User: What chemical problem does this site pose for a small helical binder? The target is the mercuric transport protein periplasmic component from Crenothrix polyspora, and the starting binder is an 88-residue minibinder.
Target sequence: MKNIIFLLLLTQSGFLFAAEQSVVLSIPGMDCPVCPITIKKSLQKVAGVKSVDVSYESKTAAVTFDDQLSGLPDLLKATENVGYSSNLQDGKK
Starting binder: SEAEEAMELLNDTLDELGEQFPKLRKVFRKVKRIVKRKAGGKLRRPLLRRIPEIAYEEAEKAEGNGNEDEVVEKIEEKIDEEIEKAEG

Modelled complex:
């Protein structure tokens, strides 16, 4: 009984290490045909980023990342460091 | 170093431009050499955005006439202007 509970706790801890988060960044300065490429490359270099999907039509970047290696501030800084200010896409007002 | 990381990012960006626009790949390759020569240790935020824009814009304008050497020379001139802005 006790050993089974301990094994279950170990399993839950291993599951938590697979923490993957997705965010969508709004990038209003994406106004040129090469902008998506520069933005994608800047985000791909952030630690833990697993995928980047840039949409020129909506001026957004969907980023999937390991939230134990990086966070939203790191993503925002990465695009700003290549000249593209970005924000989390949730501001309607 | 930070300068090496910035140069790597720009090189990766120019390489992908060459993948998406194969006819312009030689132009983007020459731009990589120009940037390494002129800005290797001084690459900053405005250049990371502007250099790919300049390279694509000038190369696209010239695609209709095919004068690669003139295109590269124009790109180099505009890169020099951007470097001066970043330094001053």
């Amino acid at each position: 009984m006790k050993n089974i509970i301990f094994l279950l706790l170990l399993t839950q801890s291993g599951f938590l290490f697979a923490a993957e988060q997705s965010v969508v960044l709004s990038i209003p300065g994406m106004d040129c045909p090469v902008c998506p490429i520069t933005i994608k490359k800047s985000l791909q270099k952030v630690a833990g980023v697993k995928s980047v999907d840039v949409s020129y039509e909506s001026k957004t970047a969907a980023v999937t990342f390991d939230d134990q290696l990086s966070g939203l501030p790191d993503l925002l800084k990465a695009t700003e460091n290549v000249g593209y200010s970005s924000n989390l896409q949730d501001g309607k007002k | 170093s930070e300068a090496e990381e910035a140069m790597e990012l720009l090189n990766d960006t120019l390489d992908e431009l060459g993948e998406q626009f194969p006819k312009l790949r030689k132009v983007f390759r020459k731009v990589k050499r120009i940037v390494k020569r002129k800005a290797g240790g001084k690459l900053r935020r405005p250049l990371l955005r502007r250099i790919p824009e300049i390279a694509y814009e000038e190369a696209e304008k010239a695609e209709g006439n095919g004068n690669e050497d003139e295109v590269v020379e124009k790109i180099e001139e505009k890169i020099d202007e951007e470097i001066e802005k970043a330094e001053g």

Reply: The site mixes characters. Target V34, I37 and V82 offer greasy surface, K40, K41 and K45 add positive charge, and D31 puts a negative charge in a loop near G29, G83 and Y84. A binder has to cover the nonpolar part while answering charges of both signs. The starting design uses two helices. On helix 1, L9, T13 and L17 lie among the target's nonpolar and lysine side chains, while E8, D12 and E16 face the lysines. On helix 3, L48 meets V82, R49 reaches D31, and Y56 covers P33 and V34. Everything here, structures and outcomes alike, is a model's prediction and not a laboratory measurement.

User: Start with helix 1. What happens with L9A and E16P together?

Reply: This variant is predicted to bind far worse, so the baseline stays. L9 touches target K41, S42, K45 and V82, and E16 forms salt bridges with K40 and K41. The model can't place the variant reliably, so its new contacts can't be read. Proline tends to disrupt helices and alanine is much smaller than leucine; either may contribute, but the pair isn't separated.

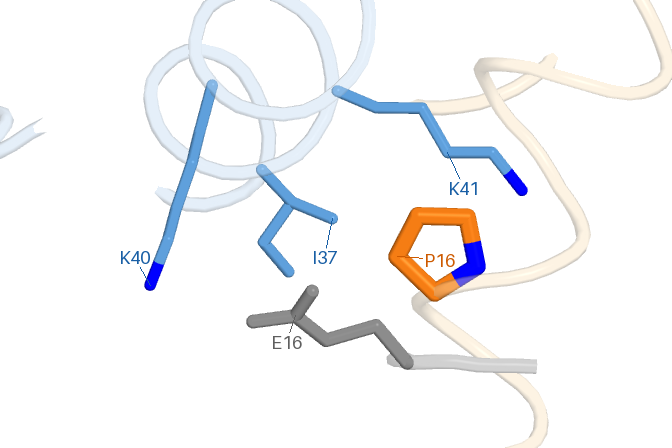
E16P on the binder, with the old side chain in gray, the new one in orange and target residues I37, K40 and K41 in blue. Throughout, dashed lines are the polar contacts of just the one model drawn; only those that persist from model to model count as bonds in the text.

User: On helix 3, what do R45S and R49A do as a pair?

Reply: The pair comes out behind in the prediction, and the baseline is kept. S45 still touches target N81 and adds V82. R49 starts with a salt bridge to D31, side-chain hydrogen bonds to the backbone of G29 and G83, and contact with Y84; A49 keeps only Y84. Losing the positive charge opposite D31 is a likely reason, though two mutations change at once.

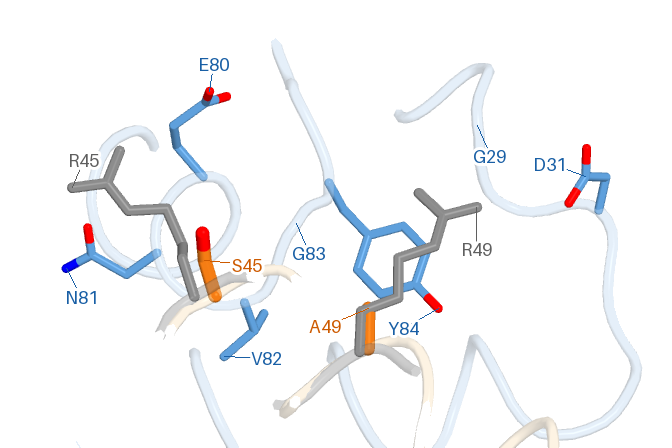
R45S and R49A on the binder, near target residues G29, D31, E80, N81, V82, G83 and Y84.

User: P52 also sits on helix 3, at the edge of target V34 and T38. What about P52A?

Reply: It is far less likely to bind, by the model, and isn't carried forward. Oddly, A52 makes firmer contact with target V34 than P52 does. Elsewhere, E16 loses its salt bridge with K40, Q20 leaves I37 and R49 leaves G83, while R45 gains V82. Those losses are modest, and the contacts don't fully explain so large a drop.

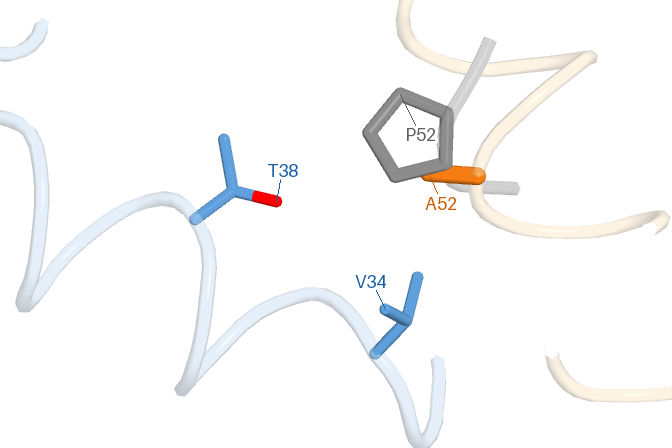
P52A on the binder, near target residues V34 and T38.

User: Now L48M with R49H, which exchanges one nonpolar side chain for another and arginine for histidine?

Reply: Predicted affinity is lower, and the baseline holds. M48 still covers target V82, as L48 does. H49 touches Y84 but loses the salt bridge to D31 and the hydrogen bonds to the G29 and G83 backbone. Histidine is smaller than arginine and usually less charged, which may be why it can't replace it, but L48M isn't tested alone.

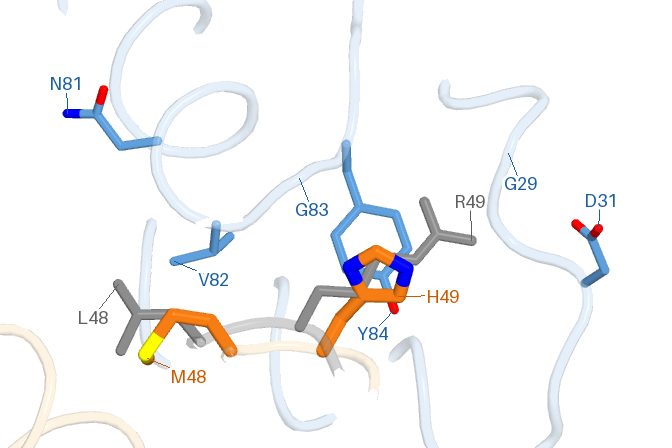
L48M and R49H on the binder, near target residues G29, D31, N81, V82, G83 and Y84.

User: E8 on helix 1 pairs with target K45. What does E8S do?

Reply: It makes essentially no difference to predicted binding, so the baseline stays. The salt bridge to K45 becomes a hydrogen bond from S8, and binder R45 gains contact with V82. The charge at position 8 seems to add little overall.

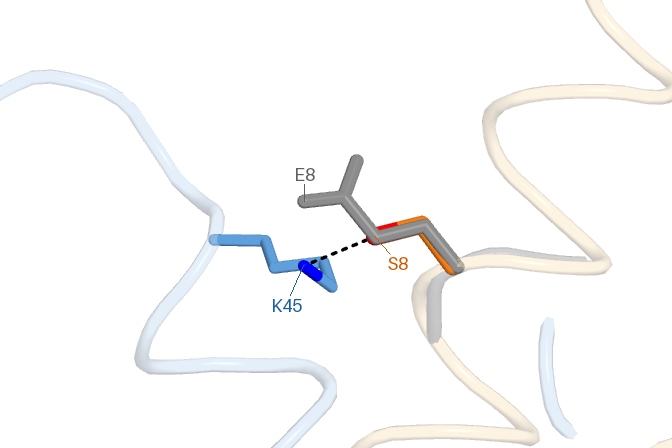
E8S on the binder, near target residue K45.

User: T13 faces target I37 and T38. How does T13V fare?

Reply: T13V is expected to be a stronger binder, and it becomes the new baseline. V13 keeps I37 and T38 and adds K41. P52 now touches V34, although L17 and Q20 lose I37 and E53 comes near D31, a like charge. Swapping a hydroxyl for a nonpolar methyl probably suits this largely greasy patch.

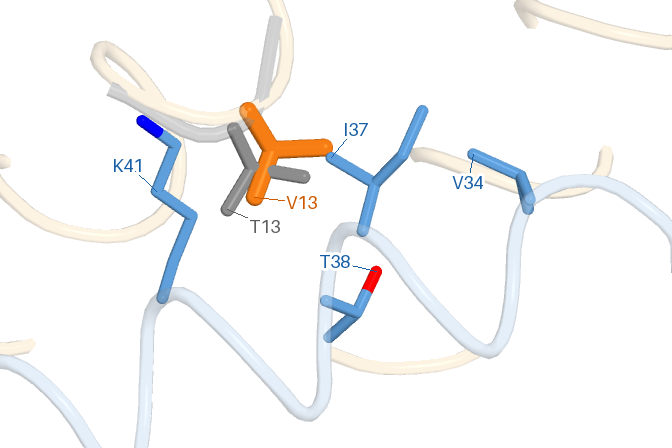
T13V on the binder, near target residues V34, I37, T38 and K41.

User: On that baseline, what about E8H, E16R and E53D together?

Reply: The triple variant falls far behind in the prediction and is dropped. Before the change, E8 pairs with target K45, E16 with K40 and K41, and E53 touches C32 and V34 while sitting near D31. No reliable placement comes back for the variant. R16 would put positive charge beside lysines, a plausible problem, but the three mutations can't be told apart.

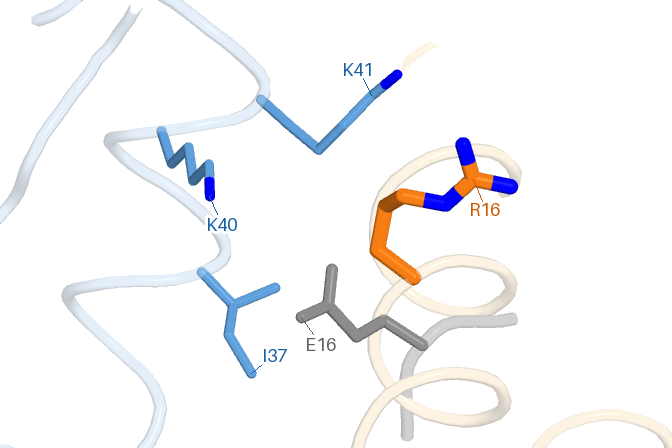
E16R on the binder, near target residues I37, K40 and K41.

User: Does P52A behave differently now that V13 is in place?

Reply: It is still predicted to bind worse, though by a smaller margin than in the starting design, and the baseline stays. Both P52 and A52 touch target V34. Away from the mutation, E16 loses K40 and L48 loses V82, while E53 is no longer close to D31. The direct contact again fails to account for the result.

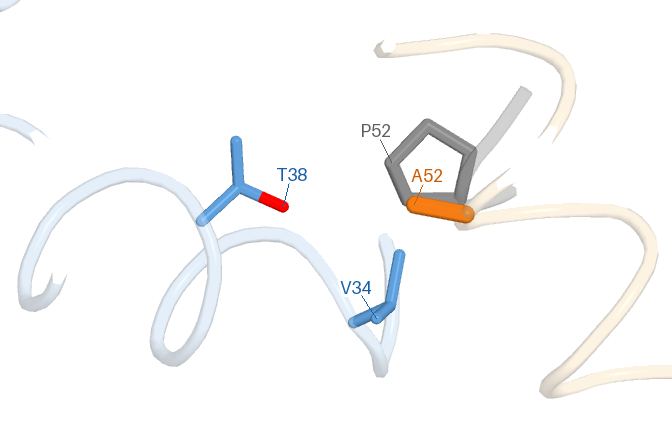
P52A on the binder carrying V13, near target residues V34 and T38.

User: Next, L9V on helix 1 with R45A on helix 3?

Reply: This variant comes out ahead in the prediction and becomes the baseline. V9 keeps all four of L9's target neighbors: K41, S42, K45 and V82. A45 keeps N81 but gives up R45's salt bridge to E80 and its contact with G83. E2 gains a salt bridge with K77, while several contacts elsewhere disappear. The contact list doesn't explain the gain, and the two mutations share the credit.

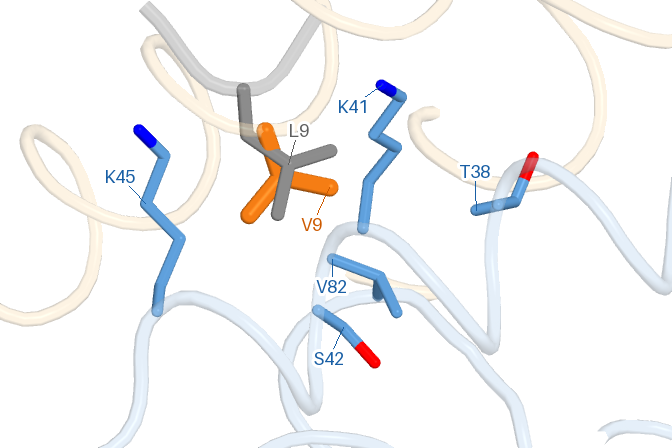
L9V on the binder, near target residues T38, K41, S42, K45 and V82.

User: E5 has no steady contact with the target. What does E5M do?

Reply: Predicted affinity hardly moves, and the baseline remains. M5 now touches target K45, and R49 regains its hydrogen bond to the G83 backbone. An added contact at this position evidently isn't worth much to the model.

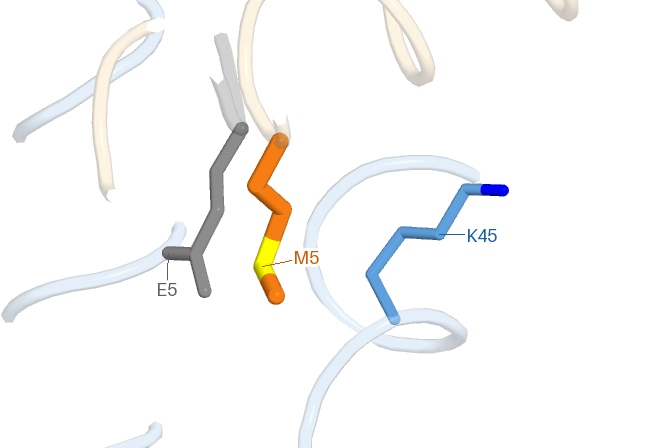
E5M on the binder, near target residue K45.

User: And E8K, which reverses the charge beside target K45?

Reply: The model sees about equal binding, so nothing is carried forward. E8 and K8 both lie against K45. Two lysines would be expected to repel, but long side chains at an edge may be able to turn apart; position 8 again looks tolerant.

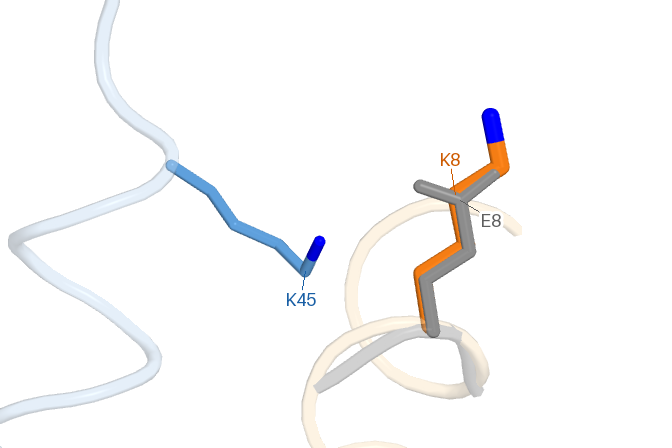
E8K on the binder, near target residue K45.

User: What about E2M, near the start of helix 1, where E2 pairs with target K77?

Reply: It is neither more nor less likely to bind, by the model, and the baseline stays. M2 still touches K77 without the salt bridge, and R49 regains the G83 backbone. That salt bridge appears to contribute little overall.

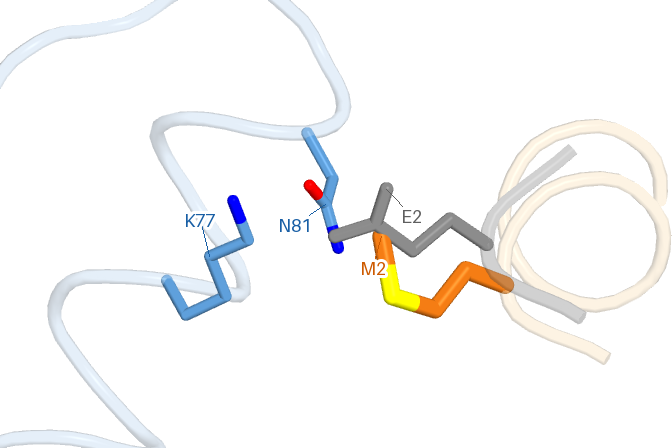
E2M on the binder, near target residues K77 and N81.

User: Now V13Y together with R49V?

Reply: The pair is expected to be a much weaker binder, and the baseline is kept. V13 touches target I37, T38 and K41, while R49 pairs with D31 and bonds to the G29 backbone. The variant has no dependable placement. V49 can't supply arginine's charge, and Y13 may be too bulky, but the result doesn't divide the blame.

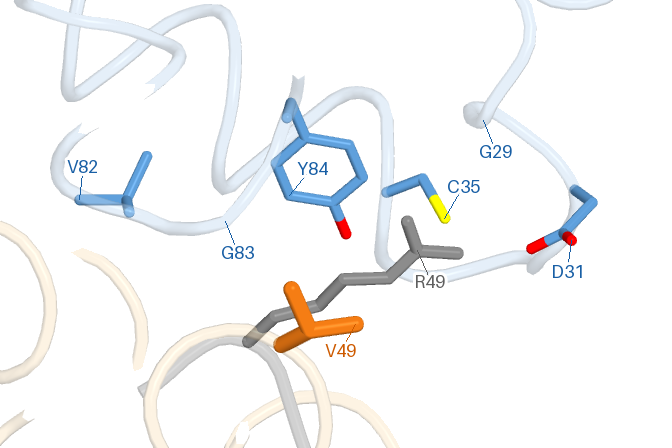
R49V on the binder, laid onto the earlier design's pose near target residues G29, D31, C35, V82, G83 and Y84.

User: How about E16D, A45G and R49F in one variant?

Reply: Predicted affinity is far lower, so the variant is set aside. D16 still touches target I37 and K41 but loses the salt bridge to K41. G45 loses N81. F49 moves to T38 and V82, leaving D31, G29, G83 and Y84 behind. Losing charge pairs at both 16 and 49 may hurt, yet no single mutation can be held responsible.

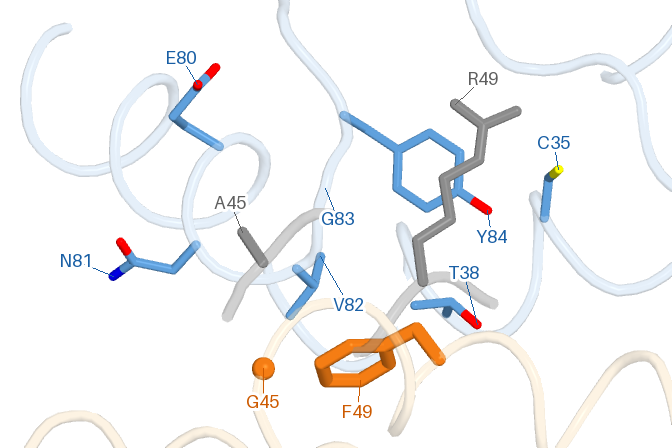
A45G and R49F on the binder, near target residues C35, T38, E80, N81, V82, G83 and Y84.

User: And E8A, L17S and E53D?

Reply: This variant is less likely to bind, by the model, and the baseline stays. A8 only grazes target K45, S17 brushes V34 and I37 much as L17 does, and D53 keeps C32 but loses V34. Gains by E16 at K40, Q20 at I37 and R49 at G83 don't make up for it. Reduced nonpolar cover is one possible reason, with the three effects unseparated.

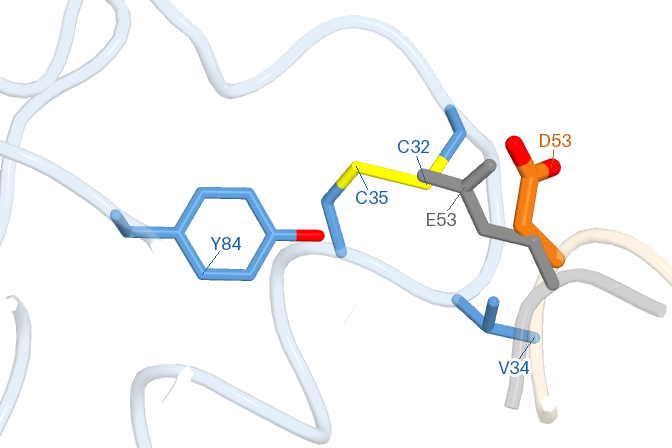
E53D on the binder, near target residues C32, V34, C35 and Y84.

User: What happens with E2M, V9I and A45P?

Reply: The combination is predicted to bind better and becomes the baseline. I9 keeps V9's target contacts with K41, S42, K45 and V82, and P45 keeps N81. M2 gives up K77 for a faint touch on N81. E16 regains K40, L17 touches V34 and L48 returns to V82. E2M alone makes no real difference in the previous baseline, so V9I, A45P or the combination more likely matters. Isoleucine's extra bulk may help fill the nonpolar contact.

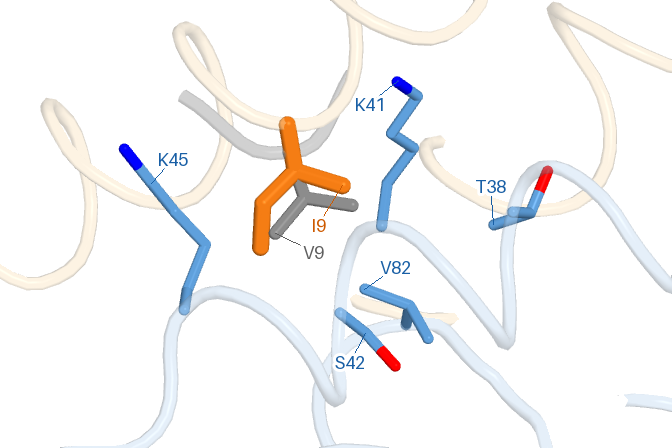
V9I on the binder, near target residues T38, K41, S42, K45 and V82.

User: With that baseline, what does R49N do by itself?

Reply: R49N comes out far behind in the prediction, and the baseline holds. N49 keeps a hydrogen bond to the target's G83 backbone and contact with Y84, but loses G29 and the salt bridge to D31. Asparagine is polar but uncharged, so the missing positive charge is the likeliest reason.

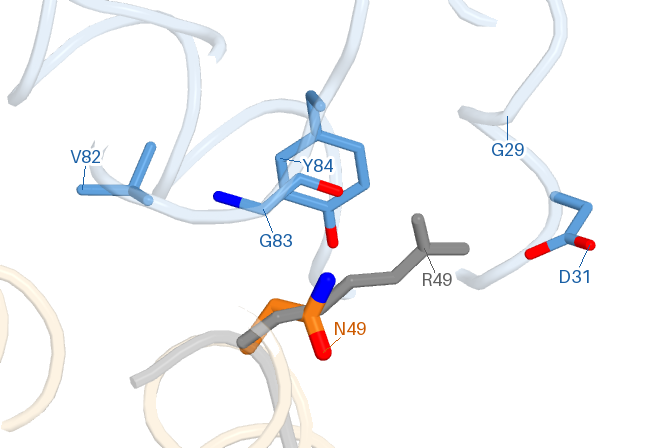
R49N on the binder, near target residues G29, D31, V82, G83 and Y84.

User: And R49F, also alone?

Reply: It is predicted to bind much worse, and the baseline is unchanged. F49 covers target T38 and V82 instead of reaching D31, G29, G83 and Y84. P45, L48 and P52 also lose their contacts with N81, V82 and V34. Greasy contact apparently can't replace arginine's charge here.

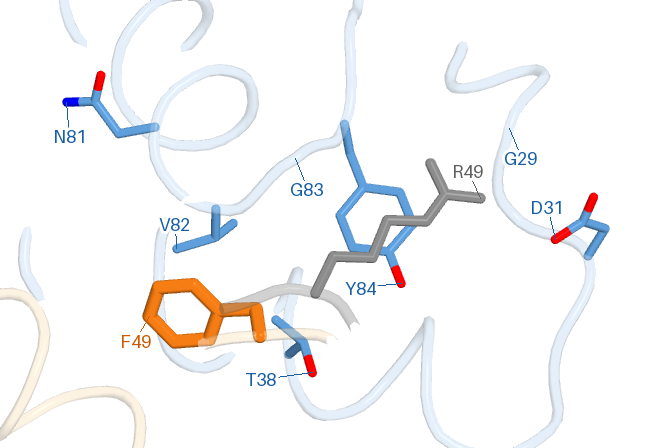
R49F on the binder, near target residues G29, D31, T38, N81, V82, G83 and Y84.

User: Which design leads overall?

Reply: The one carrying M2, I9, V13 and P45 leads, and it is predicted to bind far better than the starting design.
Best design: SMAEEAMEILNDVLDELGEQFPKLRKVFRKVKRIVKRKAGGKLRPPLLRRIPEIAYEEAEKAEGNGNEDEVVEKIEEKIDEEIEKAEG

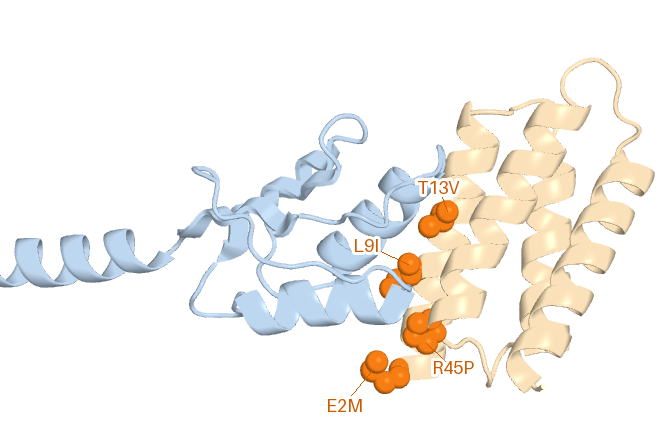
The whole complex, with the target in pale blue, the binder in pale orange and the side chains that differ from the start as orange spheres.

User: So what does this target want from a binder?

Reply: The predictions most clearly favor arginine at binder position 49, where it meets target D31 and the nearby loop backbone. Asparagine and phenylalanine each fail there alone, and alanine, histidine and valine appear only in losing combinations.

On helix 1, they favor compact nonpolar side chains facing the target's I37, K41 and V82 region. Valine at 13 helps by itself; isoleucine at 9 belongs to the best design, though its own share is unproven. Glutamate at 16 suits K40 and K41, and proline, arginine and aspartate there all occur in variants that do much worse, always with other changes.

On helix 3, keeping proline at 52 is favored, since alanine loses in both backgrounds for reasons the contacts leave unclear. L48 and Y56 supply nonpolar cover over V82 and over P33 and V34, but neither is tested alone. Position 45 accepts alanine or proline within improving combinations, so its arginine looks dispensable.

Positions 2, 5 and 8 tolerate the single changes tried, which makes them poor places to seek large gains. The main things to avoid are removing the positive charge opposite D31 and counting a new contact as a predicted improvement in itself.